Interviewer: The target is a transposase from Bacillaceae, and the chain shown may be one domain of it.
Target sequence: MVNYRKILELYLEEVSQRTISSSTGHSRNTVSDVVQRAKKLGVESLNDTMTNPWLEAFLFPEKQAVEKGYFPIDWERVHKELQKKNVTLSLLHHEYSTEAREGGKIPYAYRTFCENYGKYAKKYKLTMPIRRKPGEVMEVDWAGTYIED
Starting binder, a minibinder of 93 residues: QIVDVLELDMDAGPEYQIEQLEQLAAEIIRIAEEIGDEEIPFSYRNFLALGDFEELNAEQLRDIFRMLRRKYIKLLEEREERESGAADSDEDQ

The predicted pose of the binder on its target:
């Protein structure tokens, strides 16, 4: 487990992220991710409830979902498959859900699957393929909206 | 533009204190969605769903409430800056 608490303790003491990386043994990317998530979500001081498990759940809720048995989504594959003719988010969600259940995992609901793909695409400035034929999924506005008409 | 100073009711029972905390988290989600941020609502909804607040004493609830209050105030400031900046940014661009 990443030592989230130690990383943030050192960061709040104004230790450089490079020194935090060497001191904790975590990569610079890991340290940067923890610090940026903490700043984004409002962890600006530490109290006694903020144990490593608490911080993991708060800062990286997707990791907590895996612990609870949710099947993680391979967004790079989803994006690549969406570029193929006649492939839709609905089809990919069905395949994902089947795989999750066969592995004894809990699939995310379709609405959540689509919302999270929208976030993935926005983060990497990706554009969904434009399909103008019958059955085509409309191009999605990535400026913070999710799939709708 | 007065930001209310919010405080957890330390004299109330735990059910009411948890309700106060949940209401503040819900307001954070609402403001974050209003300004177009989707990361904060995702994490905060997960936090509300899995927080196990019944396991916390009043002092621990207050510590969490104060963290939320700081985030709430910052989001209100960000929203106000966007509203003022939109009017001012026409001149600054």
């Amino acid at each position: 487990m990443v030592n989230y608490r130690k990383i943030l303790e050192l960061y709040l003491e104004e230790v450089s992220q490079r020194t935090i990386s060497s001191s904790t043994g975590h990569s610079r990317n890991t340290v940067s991710d923890v610090v940026q998530r903490a700043k984004k979500l409002g962890v600006e001081s530490l109290n006694d409830t903020m144990t490593n498990p608490w911080l993991e759940a708060f800062l990286f809720p997707e990791k907590q979902a895996v612990e609870k048995g949710y099947f993680p989504i391979d967004w790079e594959r989803v994006h690549k498959e969406l570029q193929k003719k006649n492939v839709t988010l609905s089809l990919l969600h069905h395949e994902y859900s089947t795989e999750a259940r066969e592995g004894g995992k809990i699939p995310y609901a379709y609405r959540t699957f689509c919302e999270n793909y929208g976030k993935y695409a926005k983060k990497y400035k990706l554009t969904m393929p434009i399909r103008r034929k019958p059955g085509e999924v409309m191009e999605v506005d990535w400026a913070g909206t999710y799939i709708e008409d | 533009q007065i930001v209310d100073v919010l405080e957890l009711d330390m004299d109330a029972g735990p059910e009411y204190q948890i309700e106060q905390l949940e209401q503040l988290a819900a307001e954070i989600i609402r403001i974050a969605e209003e300004i177009g941020d989707e990361e904060i609502p995702f994490s905060y909804r997960n936090f509300l769903a899995l927080g196990d607040f019944e396991e916390l004493n009043a002092e621990q609830l207050r510590d969490i409430f104060r963290m939320l209050r700081r985030k709430y105030i910052k989001l209100l400031e960000e929203r106000e800056e966007r509203e003022s900046g939109a009017a001012d940014s026409d001149e600054d661009q």
The structures and binding effects discussed here are all computed; none has been measured.

Interviewer: The first mutant carries four replacements in the binder: Ile40 to Thr on helix 3, and Asp63 to Gln, Ile64 to Tyr and Lys71 to Ala on helix 4. How does it fare against the starting design?

Designer: Predicted affinity increases, so all four are carried forward. Ile64 hardly reaches the target, whereas Tyr64 hydrogen-bonds to the target's Thr49 and lies against its Met50 and Trp54. Gln63 adds a hydrogen bond to the target's Asn47. Thr40 moves from the target's Lys40 to its Leu41, and Ala71 gives up a hydrogen bond to the backbone of Lys40 but still touches Leu41. Tyrosine, both aromatic and polar, probably suits this mixed patch, but the four changes come together and none can be credited alone.

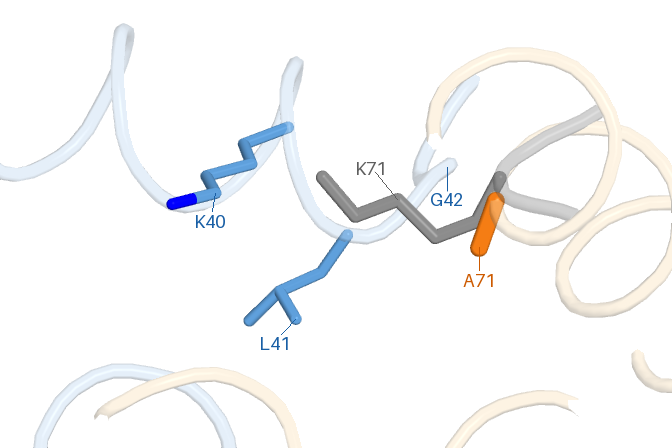
Close-up of Lys71 to Ala, with the old side chain in gray, the new one in orange and the target's Lys40, Leu41 and Gly42 in blue. These views use one predicted model apiece and draw its polar contacts as dashes; the text counts only contacts that most of the models share.

Interviewer: Next, Tyr44 to Met and Leu50 to Asp on helix 3, with Tyr64 to Asp on helix 4.

Designer: This mutant is far inferior by the score, and the best design so far stays as it is. Tyr44 hydrogen-bonds to the backbone of the target's Leu41 and touches Leu41 and Phe58; Met44 keeps only Phe58. Asp64 loses Tyr64's contacts with Thr49, Met50 and Trp54. Position 50 is only lightly involved either way. A likely reason is that neither Met nor Asp offers the aromatic, hydrogen-bonding side chain that Tyr does.

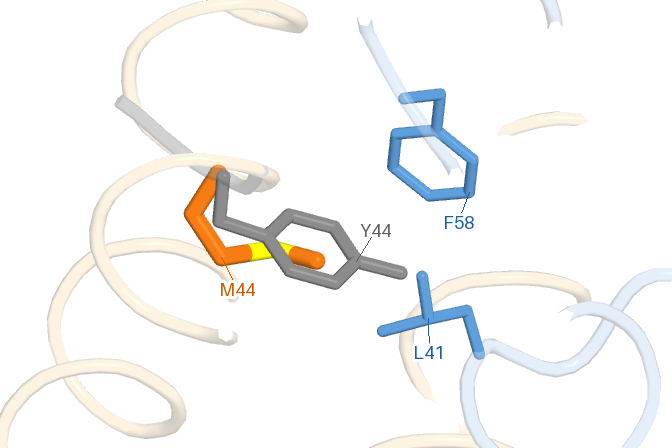
Close-up of Tyr44 to Met, beside the target's Leu41 and Phe58.

Interviewer: Four replacements on helix 3 follow: Thr40 to Asn, Ser43 to Phe, Asn46 to Asp and Leu50 to Lys.

Designer: They are predicted to impair binding severely, and none is kept. Before the change, Thr40 rests on the target's Leu41, Ser43 hydrogen-bonds to Arg37 and to the backbone of Phe58, and Asn46 hydrogen-bonds to the backbone of Ala57. For the mutant, the modelling doesn't settle on a trustworthy arrangement, so there are no new contacts to compare and no way to say which replacement does the damage.

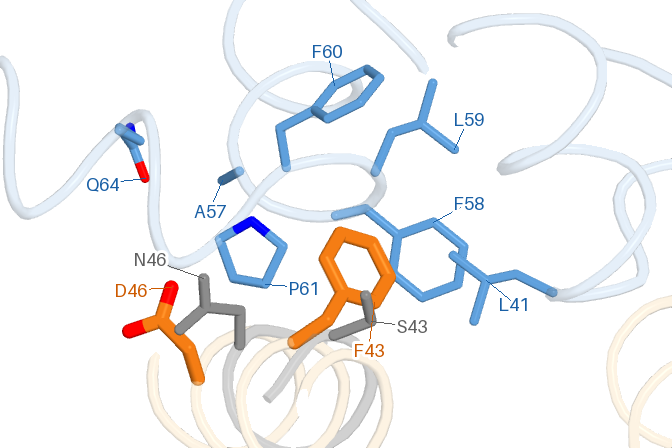
Close-up of Ser43 to Phe and Asn46 to Asp, near the target's Leu41, Ala57, Phe58 and Pro61.

Interviewer: What about Ser43 to Leu on helix 3 together with Arg66 to Glu on helix 4?

Designer: The modelled interaction gets weaker, so Ser43 and Arg66 remain. Leu43 touches the target's Arg37 and Lys40 but makes neither of serine's hydrogen bonds, to Arg37 and to the backbone of Phe58. Arg66 only grazes the target's Glu44, and Glu66 has no lasting contact. The binder also settles in a different pose. Leucine's lack of a polar group is a plausible cause, though this mutant doesn't separate the two replacements.

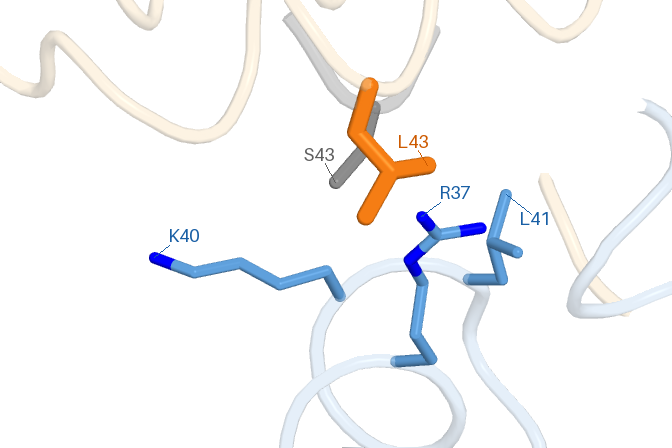
Close-up of Ser43 to Leu, with the target's Arg37, Lys40 and Leu41.

Interviewer: Then Ser43 to Ala, Tyr64 to Gln, and Gly85 to Ala far along helix 4.

Designer: Predicted affinity decreases sharply, and the best design so far is unchanged. Ala43 still touches the target's Leu41 and Phe58 but loses both of serine's hydrogen bonds. Gln64 keeps the hydrogen bond to Thr49 but not the contacts with Met50 and Trp54. Position 85 doesn't touch the target in either version. The loss of polar contact at 43 and of aromatic contact at 64 may both contribute, in shares that can't be told apart.

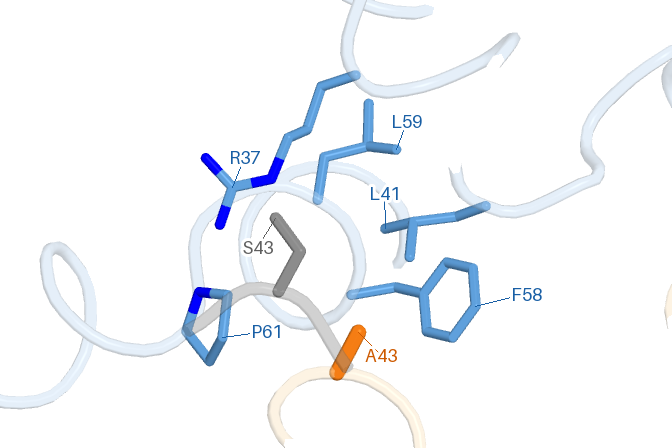
Close-up of Ser43 to Ala, with the target's Arg37, Leu41 and Phe58.

Interviewer: And Gln60 to His with Tyr64 to Gln, both on helix 4, plus Asp92 to Ser in the tail?

Designer: By the score this one is far inferior too, and it is set aside. His60 keeps contact with the target's Asn47 and adds Thr49. Gln64 now only brushes Thr49 and Trp54, without tyrosine's hydrogen bond. Residue 92 is away from the target throughout. The missing aromatic ring at 64 is the likeliest explanation, but His60 can't be cleared.

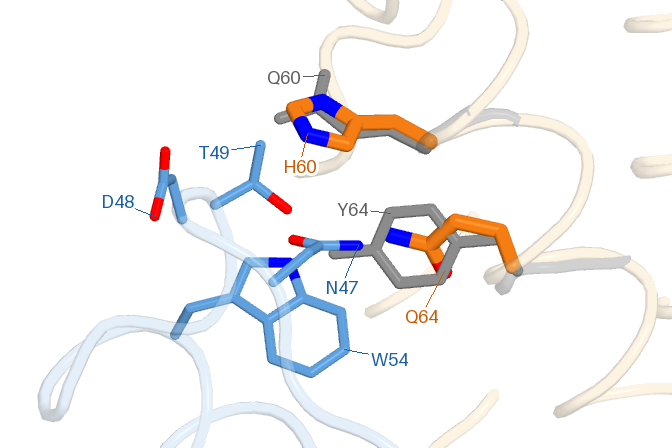
Close-up of Tyr64 to Gln and Gln60 to His, around the target's Asn47, Thr49 and Trp54.

Interviewer: Now Glu39 to Leu on helix 3 and Lys74 to Arg on helix 4.

Designer: This mutant is predicted to improve binding and becomes the best design so far. Glu39 forms a salt bridge with the target's Arg37; Leu39 gives that up and rests against Glu62. Lys74 touches the target's Lys39 and Lys40, while Arg74 stays on Lys40 and hydrogen-bonds to the backbone of Lys39. Ser43 loses its hydrogen bond to Arg37 as the pose shifts. With a salt bridge gone, the contacts don't readily explain the gain, and the two replacements aren't separated.

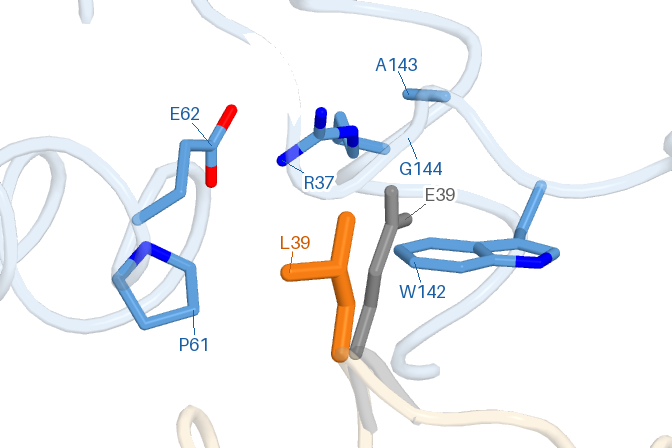
Close-up of Glu39 to Leu, near the target's Arg37, Pro61 and Glu62.

Interviewer: Three more: Val5 to Leu on helix 1, Phe42 to Glu on helix 3, and Asn57 to Thr in a loop.

Designer: The modelled interaction gets stronger, and all three are carried forward. Residues 5 and 57 have no steady contact with the target before or after. Phe42 and Glu42 both lie against the target's Pro61. With a shift in pose, Leu39 now reaches the target's Arg37, Lys40 and Leu41. That broader contact may help, but nothing shows which replacement brings it about.

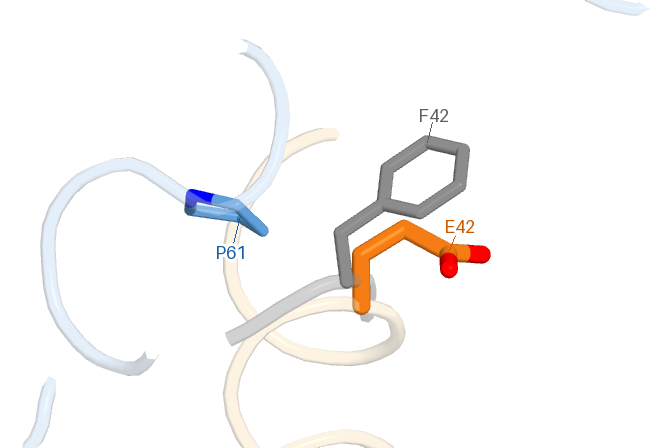
Close-up of Phe42 to Glu, beside the target's Pro61.

Interviewer: How does the best design so far respond to Leu39 to Met on helix 3, with Gln63 to Val and Ala71 to Ser on helix 4?

Designer: It is predicted to bind less well, so Leu39, Gln63 and Ala71 stay. Met39 keeps the target's Arg37 and Pro61 and gains Glu62, but loses Lys40 and Leu41. Val63 touches Leu46 and Asn47 without glutamine's hydrogen bond to Asn47. Ser71, like Ala71, makes only slight contact. Both 39 and 63 lose something, and the contacts don't say which matters more.

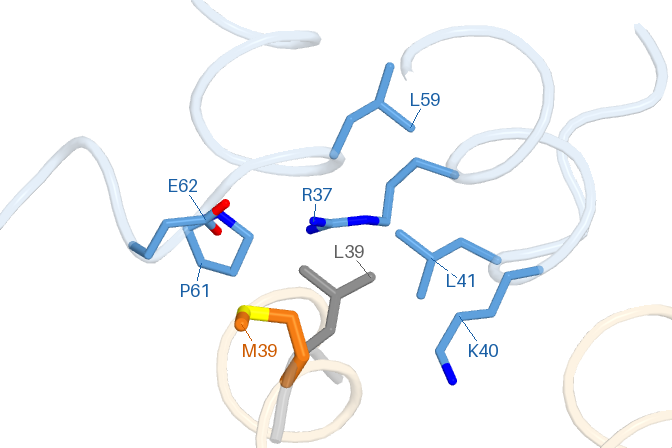
Close-up of Leu39 to Met, with the target's Arg37, Lys40, Leu41 and Glu62.

Interviewer: Suppose Glu42 becomes Lys on helix 3 and Arg82 becomes Asn on helix 4.

Designer: Predicted affinity barely changes, and the best design so far is retained. Lys42 touches the target's Pro61 just as Glu42 does, even with the opposite charge. Arg82 hardly meets the target's Lys122, and Asn82 doesn't meet it at all. The sign of the charge at 42 probably matters little.

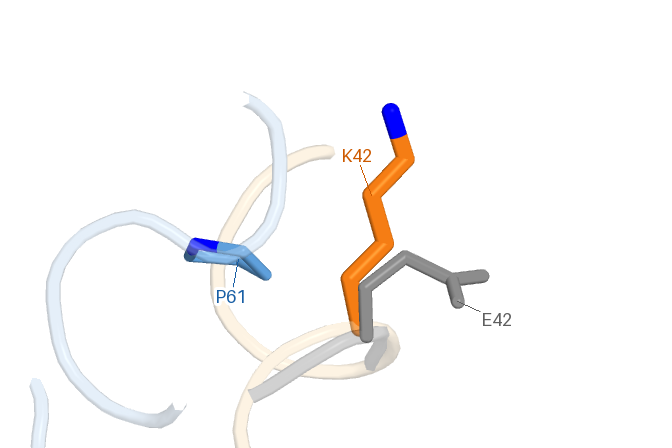
Close-up of Glu42 to Lys, beside the target's Pro61.

Interviewer: Position 42 again, Glu42 to Arg, this time with Asn46 to Leu on the same helix and Gln63 to Glu on helix 4.

Designer: This mutant is inferior by the score and isn't adopted. Arg42 still rests on the target's Pro61, and Glu63 still hydrogen-bonds to Asn47. Leu46 is the clearer break: it touches Pro61 but can't replace asparagine's hydrogen bond to the backbone of Ala57. That lost polar contact is a reasonable suspect, not a proven one.

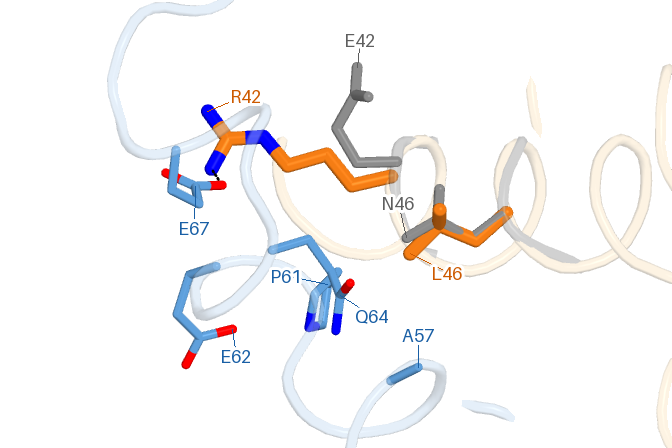
Close-up of Asn46 to Leu and Glu42 to Arg, near the target's Ala57, Pro61 and Gln64.

Interviewer: Two aromatic replacements on helix 3: Ser43 to Phe and Phe47 to Trp.

Designer: Together they are predicted to impair binding badly, so Ser43 and Phe47 stay. Phe43 touches the target's Trp54, Ala57 and Phe58 but loses Leu41 and the hydrogen bond to the backbone of Phe58. Trp47 keeps Trp54 and loses Phe58. The pose shifts, and the salt bridge between the binder's Asp37 and the target's Lys40 disappears. Extra aromatic surface doesn't seem to make up for these losses.

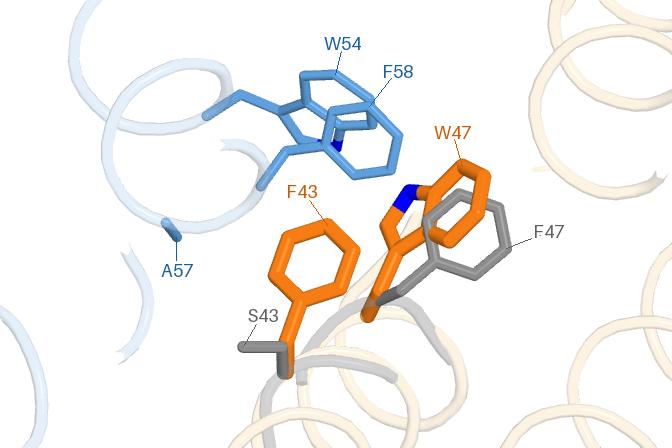
Close-up of Ser43 to Phe and Phe47 to Trp, against the target's Trp54, Ala57 and Phe58.

Interviewer: Arg66 to Glu returns, now with Arg82 to Gln, both on helix 4.

Designer: The score is essentially level, and the best design so far stands. Both arginines only skim the target, near Glu44 and Lys122, and neither replacement makes steady contact. With so little contact to lose, a flat result is unsurprising. It also suggests that leucine at 43, rather than Glu66, accounts for most of the earlier loss when those two came together.

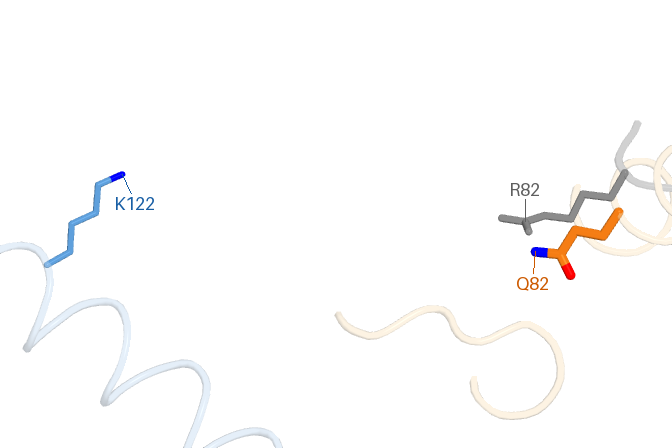
Close-up of Arg82 to Gln, near the target's Lys122.

Interviewer: Next, Glu38 to Asn in the loop before helix 3, and Glu42 to Asn on that helix.

Designer: No real difference is predicted, and neither is carried forward. Glu38 touches the target's Lys119 and hydrogen-bonds to the backbone of Tyr120, whereas Asn38 makes no steady contact. Asn42 still rests on Pro61. Elsewhere, the binder's Arg66 forms a salt bridge with the target's Glu44, which may offset the loss at 38.

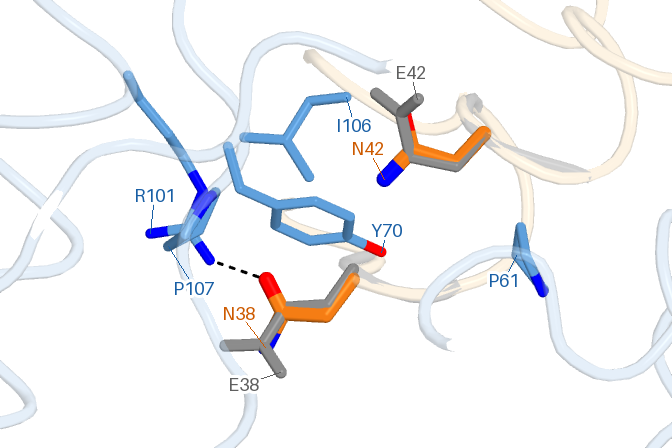
Close-up of Glu38 to Asn and Glu42 to Asn, with the target's Pro61 among the residues drawn.

Interviewer: A mutant with four replacements: Glu42 to Met, Phe47 to Asn and Leu50 to Ile on helix 3, and Arg66 to Tyr on helix 4.

Designer: The modelled interaction becomes much weaker, and the best design so far is kept. Asn47 hydrogen-bonds to the backbone of the target's Ala57 but loses Phe47's contact with Trp54. Ile50 also loses Trp54, and Asn46 loses its own hydrogen bond to Ala57. Met42 touches Pro61 and Glu62. Swapping an aromatic side chain for a small polar one at 47 is a likely contributor, though four changes arrive at once.

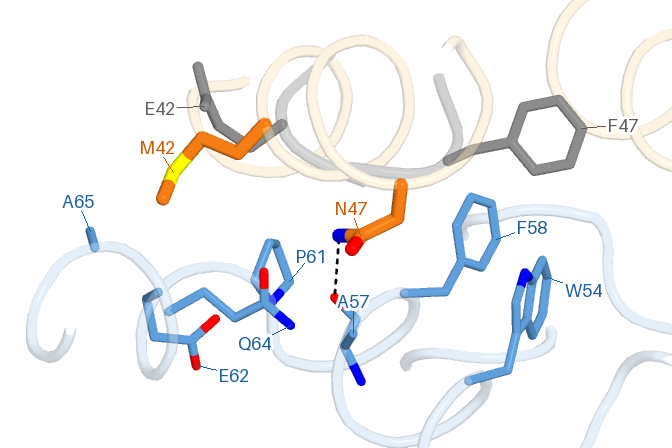
Close-up of Phe47 to Asn and Glu42 to Met, with the target's Trp54, Ala57, Phe58 and Pro61.

Interviewer: What do Glu38 to Met in the loop and Leu39 to Ile at the start of helix 3 do?

Designer: They leave predicted affinity about where it is, so the best design so far doesn't change. Met38 touches the target's Trp75, Asn116 and Lys119, giving up the hydrogen bond to Tyr120. Ile39 keeps Arg37 and Pro61 but not Lys40 or Leu41. Gains and losses may simply balance, since both new side chains are hydrophobic and still find contacts.

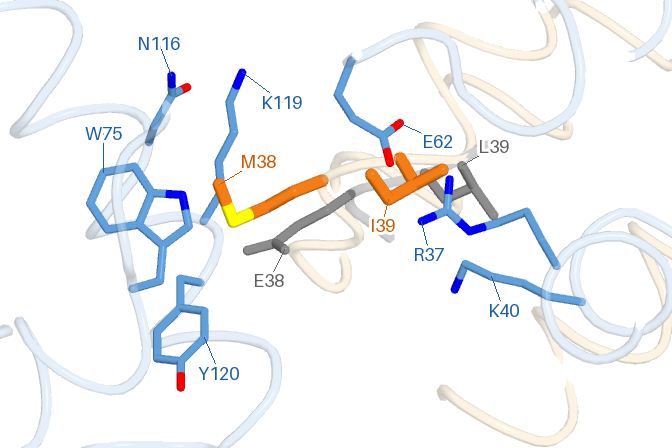
Close-up of Leu39 to Ile and Glu38 to Met, near the target's Arg37, Lys40, Trp75 and Lys119.

Interviewer: And Leu39 to Met with Thr40 to Asn on helix 3, plus Gln60 to Lys on helix 4?

Designer: Binding is predicted to weaken, and all three are dropped. Met39 holds on to the target's Lys40 alone, losing Arg37, Leu41 and Pro61. Asn40 trades Leu41 for Pro61. Lys60 gains a salt bridge with the target's Asp48, as opposite charges allow, but that evidently doesn't compensate for the rest.

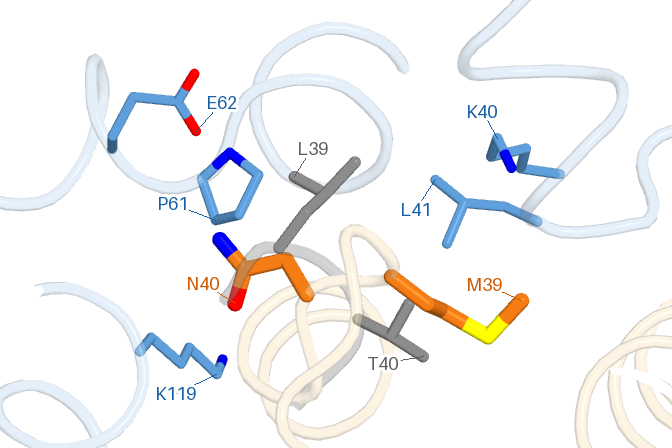
Close-up of Leu39 to Met and Thr40 to Asn, near the target's Lys40, Leu41 and Pro61.

Interviewer: Which design is the overall best?

Designer: It is the one that gains Leu5, Glu42 and Thr57 on top of the two earlier improvements. It is predicted to bind far better than the starting design, though whether it really binds is unknown.
Final sequence: QIVDLLELDMDAGPEYQIEQLEQLAAEIIRIAEEIGDELTPESYRNFLALGDFEELTAEQLRQYFRMLRRAYIRLLEEREERESGAADSDEDQ

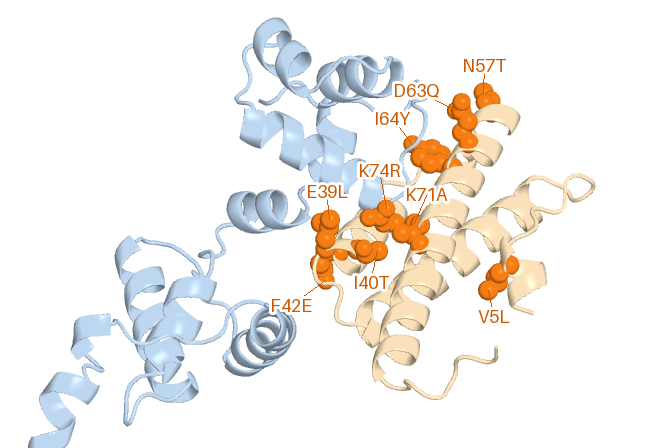
The whole final complex, with the target in pale blue, the binder in pale orange and the side chains that differ from the start as orange spheres.

Interviewer: What, then, does this target want from a binder?

Designer: The predictions favor a helix 3 that sets aromatic and polar side chains side by side. Phe47 meets the target's Trp54 and Phe58, and both Trp and Asn there appear only in much weaker mutants. Tyr44 combines ring contact with a hydrogen bond to Leu41. Ser43 should stay small and polar: Ala, Leu and Phe all come with losses, and the case against Leu is the clearest. Asn46 and Leu50 also look worth keeping, although their replacements are never tested alone.

On helix 4, Tyr64 is the side chain to protect. It arrives in an improved mutant, and every mutant that replaces it, with Asp or Gln, falls far behind. Gln63 and Gln60 serve the target's Asn47, with weaker evidence because their replacements always have company.

Position 39 favors a hydrophobic side chain. Leu arrives with a gain and Ile holds level, while Met appears in two weaker mutants. Positions 38, 42, 66 and 82 look forgiving: several replacements there leave the prediction unchanged, so they are places to adjust other properties.

What the predictions advise against is giving up the aromatic rings at 47 and 64, losing the serine at 43, or putting a charge at 50. They also caution against counting on one new salt bridge to repay lost contacts elsewhere.